Researcher: The target is the ribosomal RNA methyltransferase FtsJ domain-containing protein from the Microgenomates group.

Target sequence: MRGKYVSRAGVKLEAALRHFGVEVEGRVVLDVGAATGGFTDCLLRQGAVRVHAVETGYGLLAWKLRQDPRVVVWERTNILYQVPIGEKVDLAVVDTSWTRLHLAVPAASRFVKAGGVILALIKPQYEVEKKKLKKGVLGEGRAREVAEEVRRRLMELGFRLTEVVESAIKGEGGNSEFWVRIDL

Starting binder: SKAEAAIALIDLVSSMTEEQVKEILSKLKGAVSGDPDKVKLVELMIEVAKNLFPDIEAWDKENN

This is the structural model for those sequences.
């Protein structure tokens, strides 16, 4: 799916939205870990009326997205802080590499309406100690085990969520990635 | 609920300075020994602190 979105992340989210039956048209959405904006790009194409793009880095978001009046940019912003978003959103999509999901999901949920949804991308290679990786890669069998552990930890925190679903395409370095849907 | 407790903990740590976090962690680790549920809360607090304040990991190793 080269070139459809500003990054391959958009293709991953499109498939997840279809799989989980998540409606985006007319919605306000929070994109946690926006990076270059693949998720944001996908959400806009799916009909989001406003996307809050939260990213700890600076200057990463693609220029066309930064110029889009439907996009509110929150750079140098860690979702763990009190982010002054100013509204509750209908849906959050979470793709954080350095913030473990058992932290990122509760943090993002503060900004989501009751009855809203979180779609979280589990990147198992970022959920384990770095020494357990071979050149940044986690084996497929171990990757699924880690994804299941992340899911269980979120359940222990009190969240209601689906089984893990393997992402349609691999992540960086060929790593397996997985989705969960969390219903608030 | 447990989710509300995790959220409250994140809100608490994110409202503090690094120095305040270090002081509280020192006091709590000494005070919560023997209660596994409270130990888990302190561990979660440390994880949040490490995310927010880069120097906490080194400090934690040296002081705990």
């Amino acid at each position: 799916m080269r070139g459809k979105y500003v990054s391959r992340a958009g293709v991953k989210l499109e498939a997840a939205l279809r799989h989980f039956g998540v409606e985006v048209e007319g919605r306000v959405v929070l994109d946690v870990g926006a990076a270059t904006g693949g998720f944001t790009d996908c959400l806009l194409r799916q009909g989001a009326v406003r996307v809050h793009a939260v990213e700890t880095g600076y200057g990463l978001l693609a220029w066309k997205l930064r110029q889009d009046p439907r996009v509110v940019v929150w750079e140098r912003t860690n979702i763990l802080y009190q982010v002054p978003i100013g509204e509750k959103v209908d849906l959050a999509v979470v793709d954080t590499s350095w913030t473990r999901l058992h932290l990122a999901v509760p943090a993002a949920s503060r900004f989501v309406k009751a009855g809203g949804v979180i779609l979280a991308l589990i990147k198992p290679q970022y959920e384990v100690e770095k020494k357990k990786l071979k050149k940044g890669v986690l084996g497929e069998g171990r990757a699924r085990e880690v994804a299941e552990e992340v899911r269980r930890r979120l359940m222990e925190l009190g969240f209601r969520l689906t089984e893990v679903v393997e992402s349609a395409i691999k992540g960086e370095g060929g790593n397996s990635e997985f989705w969960v849907r969390i219903d608030l | 609920s447990k989710a509300e407790a995790a959220i409250a903990l994140i809100d608490l740590v994110s409202s503090m300075t690094e120095e305040q976090v270090k002081e509280i962690l020192s006091k709590l680790k000494g005070a919560v020994s023997g209660d596994p549920d409270k130990v888990k809360l302190v561990e979660l607090m440390i994880e949040v602190a490490k995310n927010l304040f880069p120097d906490i990991e080194a400090w934690d190793k040296e002081n705990n």

Modeller: Every structure and binding outcome here comes from computation, not from experiment.

Researcher: Would alanine in place of the binder's Lys2, tyrosine in place of Ile7 and leucine in place of Glu47 compromise its hold?

Modeller: Yes, probably severely, so the starting design remains the parent, the one to build on. Lys2 rests on target Leu157, Ile7 on target Pro106 and Arg110, and Glu47 bonds to target His102 and Arg153. The variant has no reliable placement, so the cause is unclear.

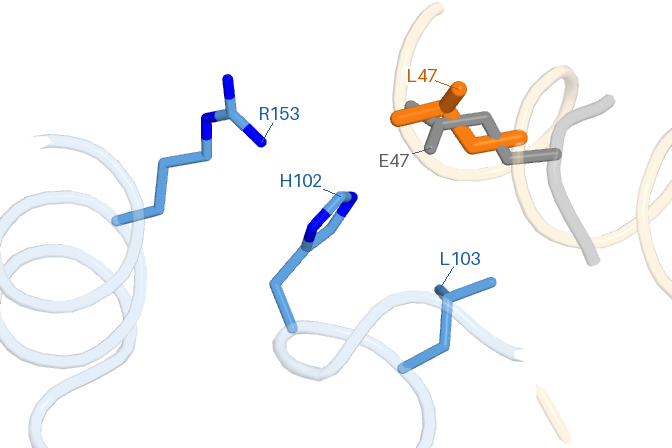
Leucine (orange) in place of Glu47 (gray), near target His102, Leu103 and Arg153 (blue). Here and below, any dashes link polar atoms that lie close in one sampled model; the text follows the consensus of the predictions, so the two can differ.

Researcher: Do glutamate in place of Leu52 and histidine in place of Phe53 do anything to binding?

Modeller: Yes, they greatly weaken predicted binding, leaving no dependable pose. In the parent's third helix, Leu52 lies against target Leu80 and Tyr81, while Phe53 only grazes that tyrosine. A charge may be costly on this hydrophobic patch.

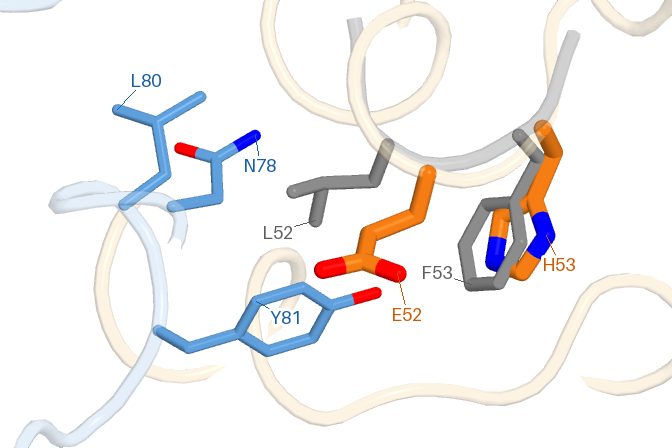
Glutamate and histidine in place of Leu52 and Phe53, overlaid on the parent's pose near target Leu80 and Tyr81.

Researcher: What happens with tyrosine in place of Ile7 and glycine in place of Asn51?

Modeller: Predicted binding deteriorates sharply, and the binder's position becomes uncertain. Glycine cannot reproduce Asn51's hydrogen bonds to target Asn78 and Thr99 and may loosen the helix, while tyrosine may crowd Ile7's site.

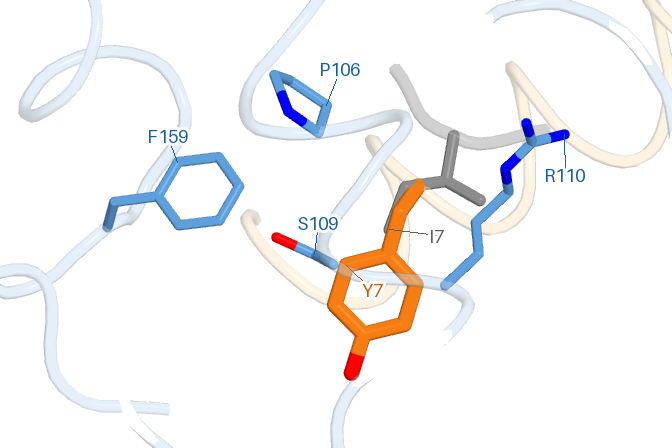
Tyrosine in place of Ile7, near target Pro106, Arg110 and Phe159.

Researcher: Does the variant with valine in place of Ile10 and methionine in place of Ile56 outperform the parent?

Modeller: Yes, it is predicted to, and it becomes the parent. In the first helix, Ile10 touches target Leu80 and Ala107, whereas the smaller valine meets Ala107 and Arg110. Nearby, binder Ala3 and Ala6 gain contact with target Gly158 and Leu157, so the helix may sit better. Position 56 has no consistent contact before or after, but neither mutation is tested alone.

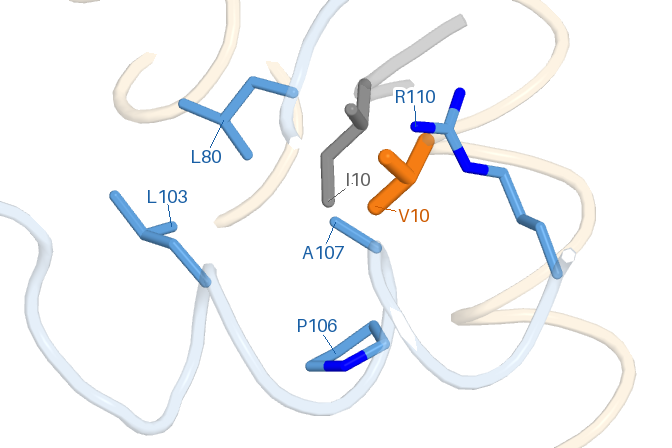
Valine in place of Ile10, near target Leu80, Ala107 and Arg110.

Researcher: How would binding shift with glutamine in place of Ile7 and phenylalanine in place of Leu52?

Modeller: It is predicted to weaken greatly, with no trustworthy pose. In the parent, Ile7 nestles against target Ser109, Arg110 and Phe159, and Leu52 against target Leu80 and Tyr81. Added polarity at the first site or bulk at the second could be responsible.

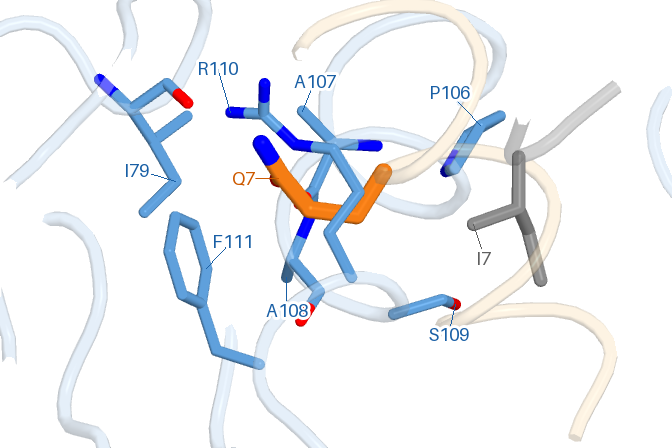
Glutamine in place of Ile7, overlaid on the parent's pose near target Pro106, Ser109 and Arg110.

Researcher: Suppose there is asparagine in place of Ser14, with glutamates in place of Asn51 and Pro54. Is it a poorer binder?

Modeller: No, it is predicted to be a better one, and it becomes the parent. The pose moves, and Asn14 hydrogen-bonds to the target backbone at Leu80 and Gln82, whereas serine bonds to Gln82 and Arg110. Position 51 trades contact with target Leu80 for salt bridges to Arg100 and Arg153 and a hydrogen bond to His102. An acid plausibly suits that basic patch. Position 54 stays out of steady contact. Binder Asp11 loses its hydrogen bonds to target Gln82, while binder Ala6, Ile7 and Val10 gain contact with target Pro106. No single mutation can take the credit.

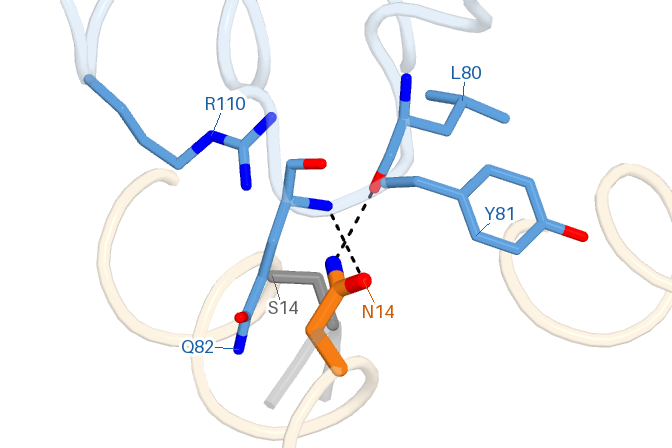
Asparagine in place of Ser14, near target Leu80, Tyr81 and Gln82.

Researcher: Would phenylalanine in place of Ala6, isoleucine in place of Ser15 and arginine in place of Glu57 compromise the hold?

Modeller: Unlikely; it is expected to tighten, and this becomes the parent. Phe6 keeps alanine's contact with target Leu157 but not Pro106, Ile15 just brushes target Gln82, and position 57 still has no regular partner. These contacts don't clearly explain the gain.

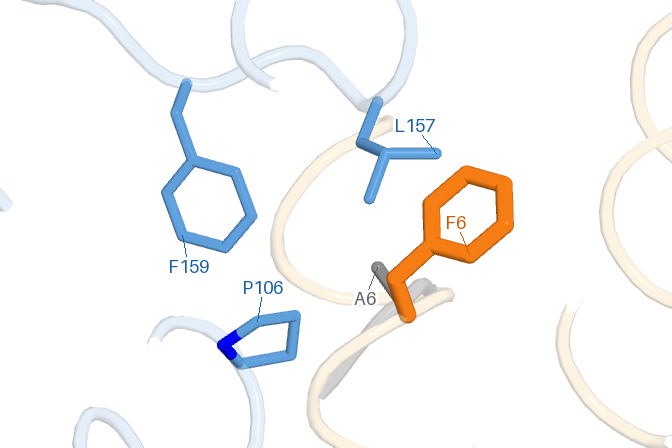
Phenylalanine in place of Ala6, near target Pro106, Leu157 and Phe159.

Researcher: Do methionine in place of Glu51, alanine in place of Asp55 and isoleucine in place of Asp60 affect binding at all?

Modeller: Yes, they are predicted to weaken it. Met51 still lies against target His102 and Leu103, but the salt bridges from positions 51 and 55 vanish, as does Asp60's hydrogen bond to target Tyr81. Nonpolar contact seems a poor substitute here.

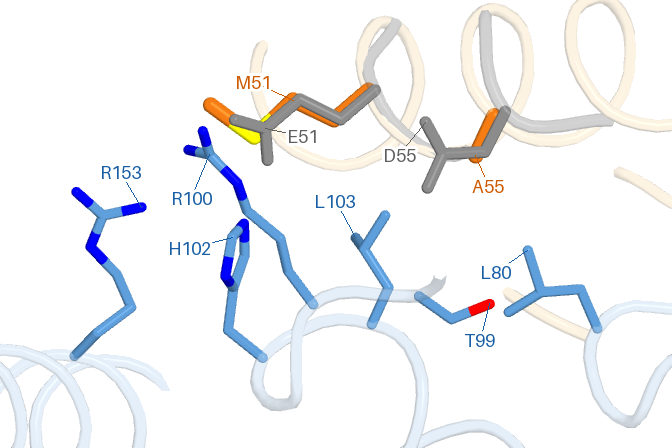
Methionine and alanine in place of Glu51 and Asp55, near target Arg100, His102 and Arg153.

Researcher: What happens with isoleucine in place of Phe6, aspartate in place of Asn14 and isoleucine in place of Met56?

Modeller: Computed binding deteriorates greatly. Ile6 adds contact with target Pro106, and Asp14 gains a salt bridge to target Arg110. However, Asp14 loses the bond to target Leu80's backbone, perhaps because its side chain cannot donate hydrogen bonds. Ile56 also gives up contact with that leucine and a hydrogen bond to target Tyr81.

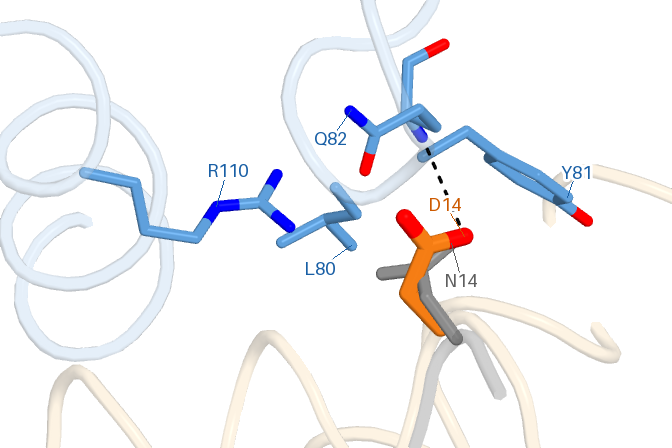
Aspartate in place of Asn14, near target Leu80, Gln82 and Arg110.

Researcher: Does the variant with leucine in place of Ala3, glutamine in place of Glu47 and methionine in place of Glu51 outperform the parent?

Modeller: No, it is expected to underperform. Leu3 lacks alanine's backbone hydrogen bond to target Leu157, and the salt bridges to target Arg100 and Arg153 disappear. Again, removing acids appears costly.

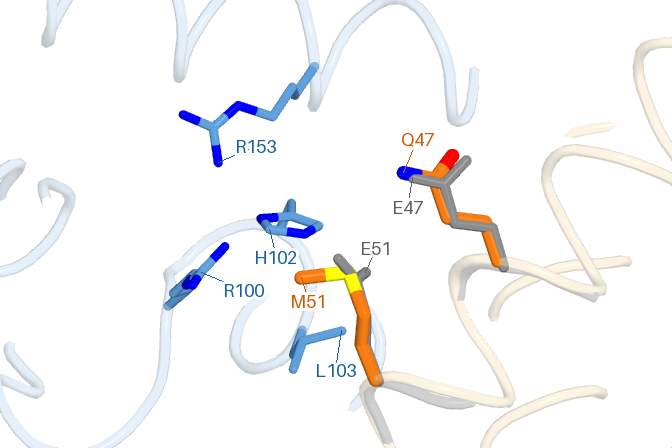
Methionine and glutamine in place of Glu51 and Glu47, near target Arg100 and Arg153.

Researcher: How would binding shift with threonine in place of Ile7, tyrosine in place of Glu51 and isoleucine in place of Trp59?

Modeller: It is expected to weaken drastically, with no credible pose. The round alters Ile7's packing, Glu51's charge and the Trp59 ring lying on target Asn78 and Tyr81, and any of these could matter.

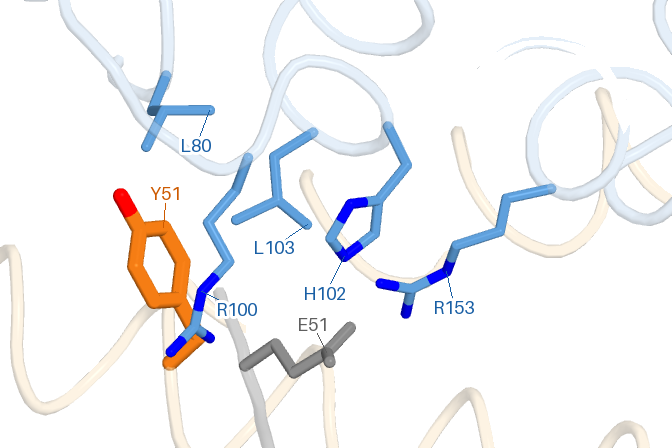
Tyrosine in place of Glu51, near target Arg100, His102 and Arg153.

Researcher: Suppose there are histidines in place of Ala3 and Ile7, and tyrosine in place of Leu52. Is it a poorer binder?

Modeller: Yes, it is predicted to be. His7 gains a hydrogen bond to target Ser109, and Tyr52 one to target Leu103's backbone. But His7 leaves target Phe159 and His3 loses the backbone bond to target Leu157, which may outweigh the gains.

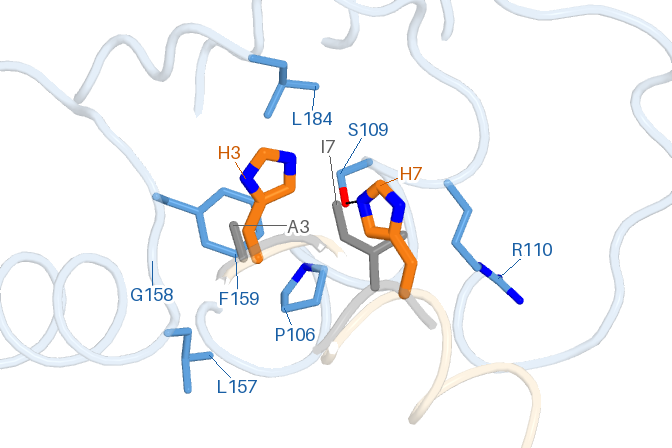
Histidines in place of Ala3 and Ile7, near target Ser109, Leu157 and Phe159.

Researcher: Would tyrosine in place of Phe6, leucine in place of Ile7 and glutamate in place of Leu52 compromise the hold?

Modeller: Yes, severely in the prediction, and the binder cannot be placed with confidence. The parent's Leu52 now sits on target Leu103, where a charge may be unwelcome, though the first-helix mutations could also contribute.

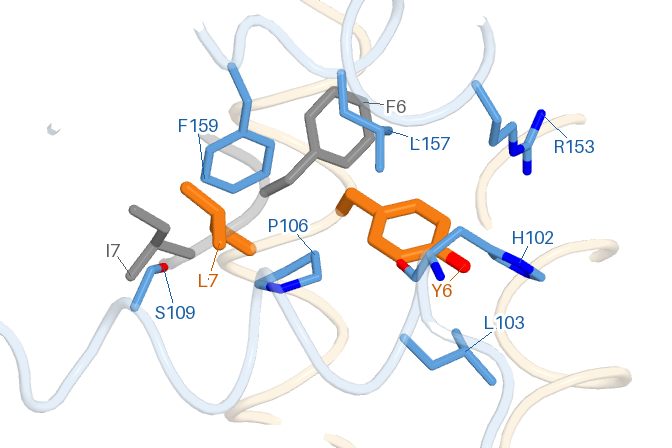
Tyrosine and leucine in place of Phe6 and Ile7, near target Pro106, Leu157 and Phe159.

Researcher: Do tyrosines in place of Lys2 and Ile7, with serine in place of Val48, change binding?

Modeller: Yes, modelled binding is far weaker, and the pose is unreliable. In the parent, Lys2 bonds to target Glu156's backbone, while Val48 only skims the target. Every round with Tyr7 ends this way, suggesting a poor fit, though it never comes alone.

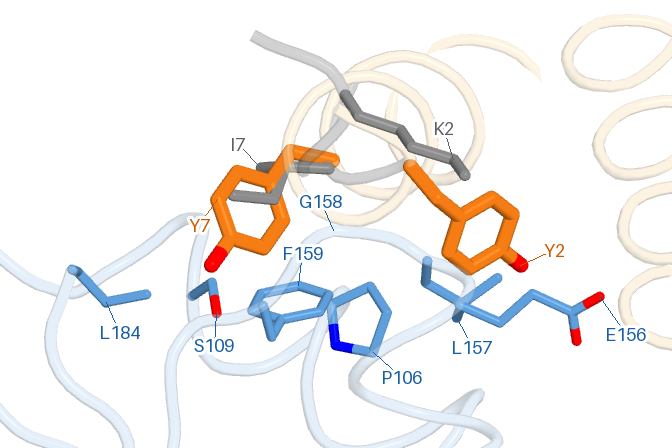
Tyrosines in place of Ile7 and Lys2, overlaid on the parent's pose near target Glu156 and Phe159.

Researcher: What happens with proline in place of Asp55 and leucine in place of Met56?

Modeller: Predicted binding deteriorates. Pro55 touches target Leu80, but target Arg100 loses its salt bridges to binder positions 51 and 55. Leu56 keeps methionine's packing without the hydrogen bond to target Tyr81. Proline may also distort the helix.

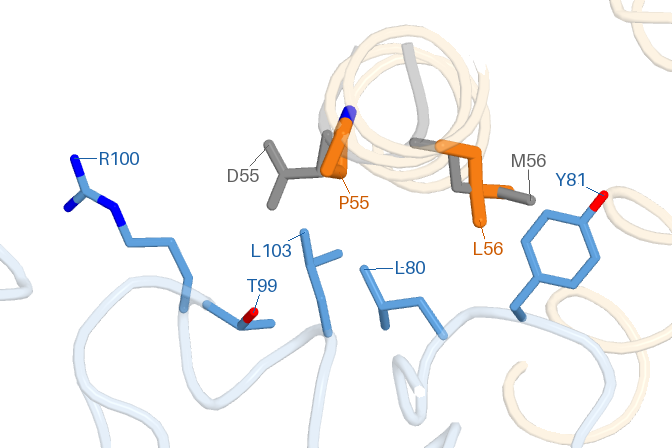
Leucine and proline in place of Met56 and Asp55, near target Leu80, Tyr81 and Arg100.

Researcher: Does the variant with glutamine in place of Val10, asparagine in place of Leu44 and tyrosine in place of Asp55 outperform the parent?

Modeller: No, it is predicted to underperform. Each new residue hydrogen-bonds to the target, but Leu44's packing against target Glu156 and Leu157 goes, along with the salt bridges of binder Glu51 and Asp55. The new bonds apparently don't compensate.

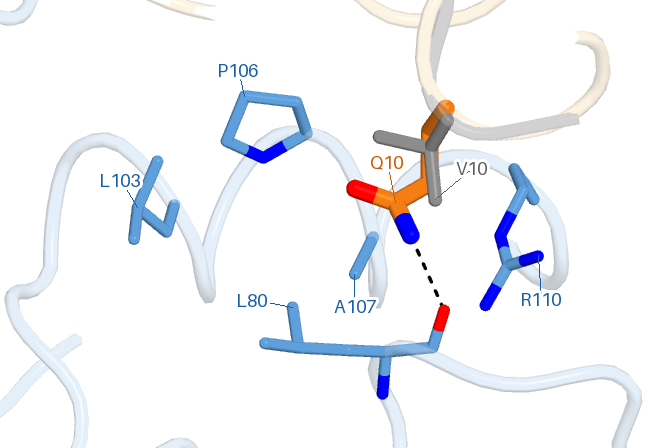
Glutamine in place of Val10, near target Leu80, Ala107 and Arg110.

Researcher: How would binding shift with lysine in place of Asn14 and leucine in place of Met56?

Modeller: It is expected to weaken greatly. Lys14 loses asparagine's bonds to the target backbone and puts a positive charge beside target Arg110. Leu56 again lacks the bond to target Tyr81, but its earlier round suffers less, which casts suspicion on lysine.

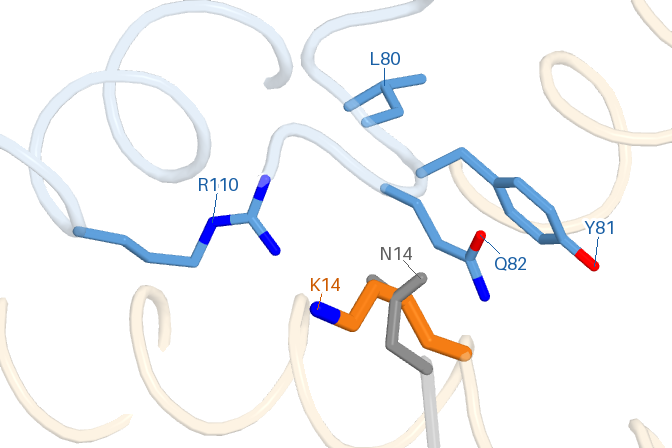
Lysine in place of Asn14, near target Tyr81, Gln82 and Arg110.

Researcher: Suppose there is alanine in place of Glu4, threonine in place of Val13 and phenylalanine in place of Met16. Is it a poorer binder?

Modeller: No, it is predicted to be about as good, and the parent stays. None of these positions keeps a contact with the target before or after, which may explain why.

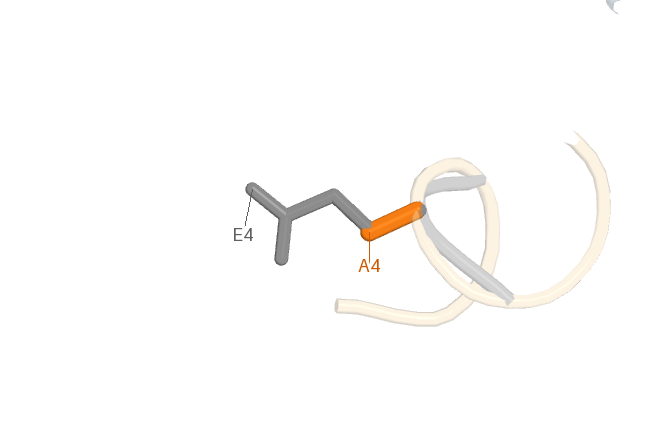
Alanine in place of Glu4, with no target residue close enough to draw.

Researcher: Which design is best overall?

Modeller: The one carrying Phe6, Val10, Asn14, Ile15, Glu51, Glu54, Met56 and Arg57. Its predicted binding is far better than the start's, and its interface is confidently modelled.

Final binder: SKAEAFIALVDLVNIMTEEQVKEILSKLKGAVSGDPDKVKLVELMIEVAKELFEDMRAWDKENN

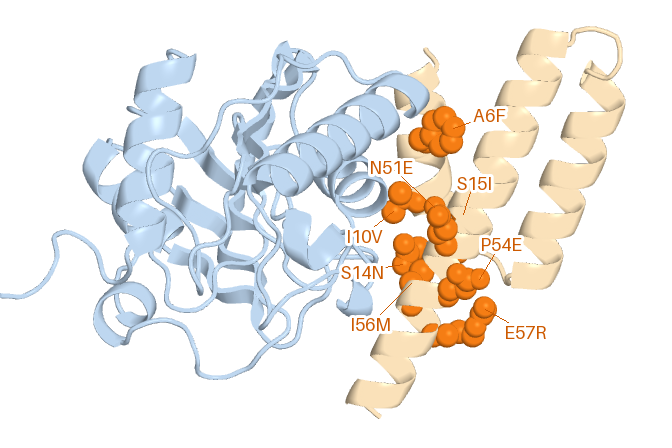
The final complex, with the target pale blue, the binder pale orange and side chains that differ from the start as orange spheres.

Researcher: What does this target want from a binder?

Modeller: With mutations tested in groups, individual roles are inferences. On the binder's first helix, the predictions favor a small Ala3 against the backbone of target Leu157, and hydrophobic Phe6, Ile7 and Val10 across target Leu157, Phe159 and the helix from Pro106 to Arg110. Asp11 pairs with that arginine, and neutral Asn14 bonds to the target backbone at Leu80 and Gln82.

On the third helix, they favor acids at 47, 51 and 55 facing target Arg100 and Arg153. Around them, nonpolar Leu44 and Leu52 cover target Leu157 and Leu103, while Met56 and Trp59 meet target Tyr81. They disfavor replacing Ile7, putting charges at 14 or 52, and trading those salt bridges for extra packing or hydrogen bonds.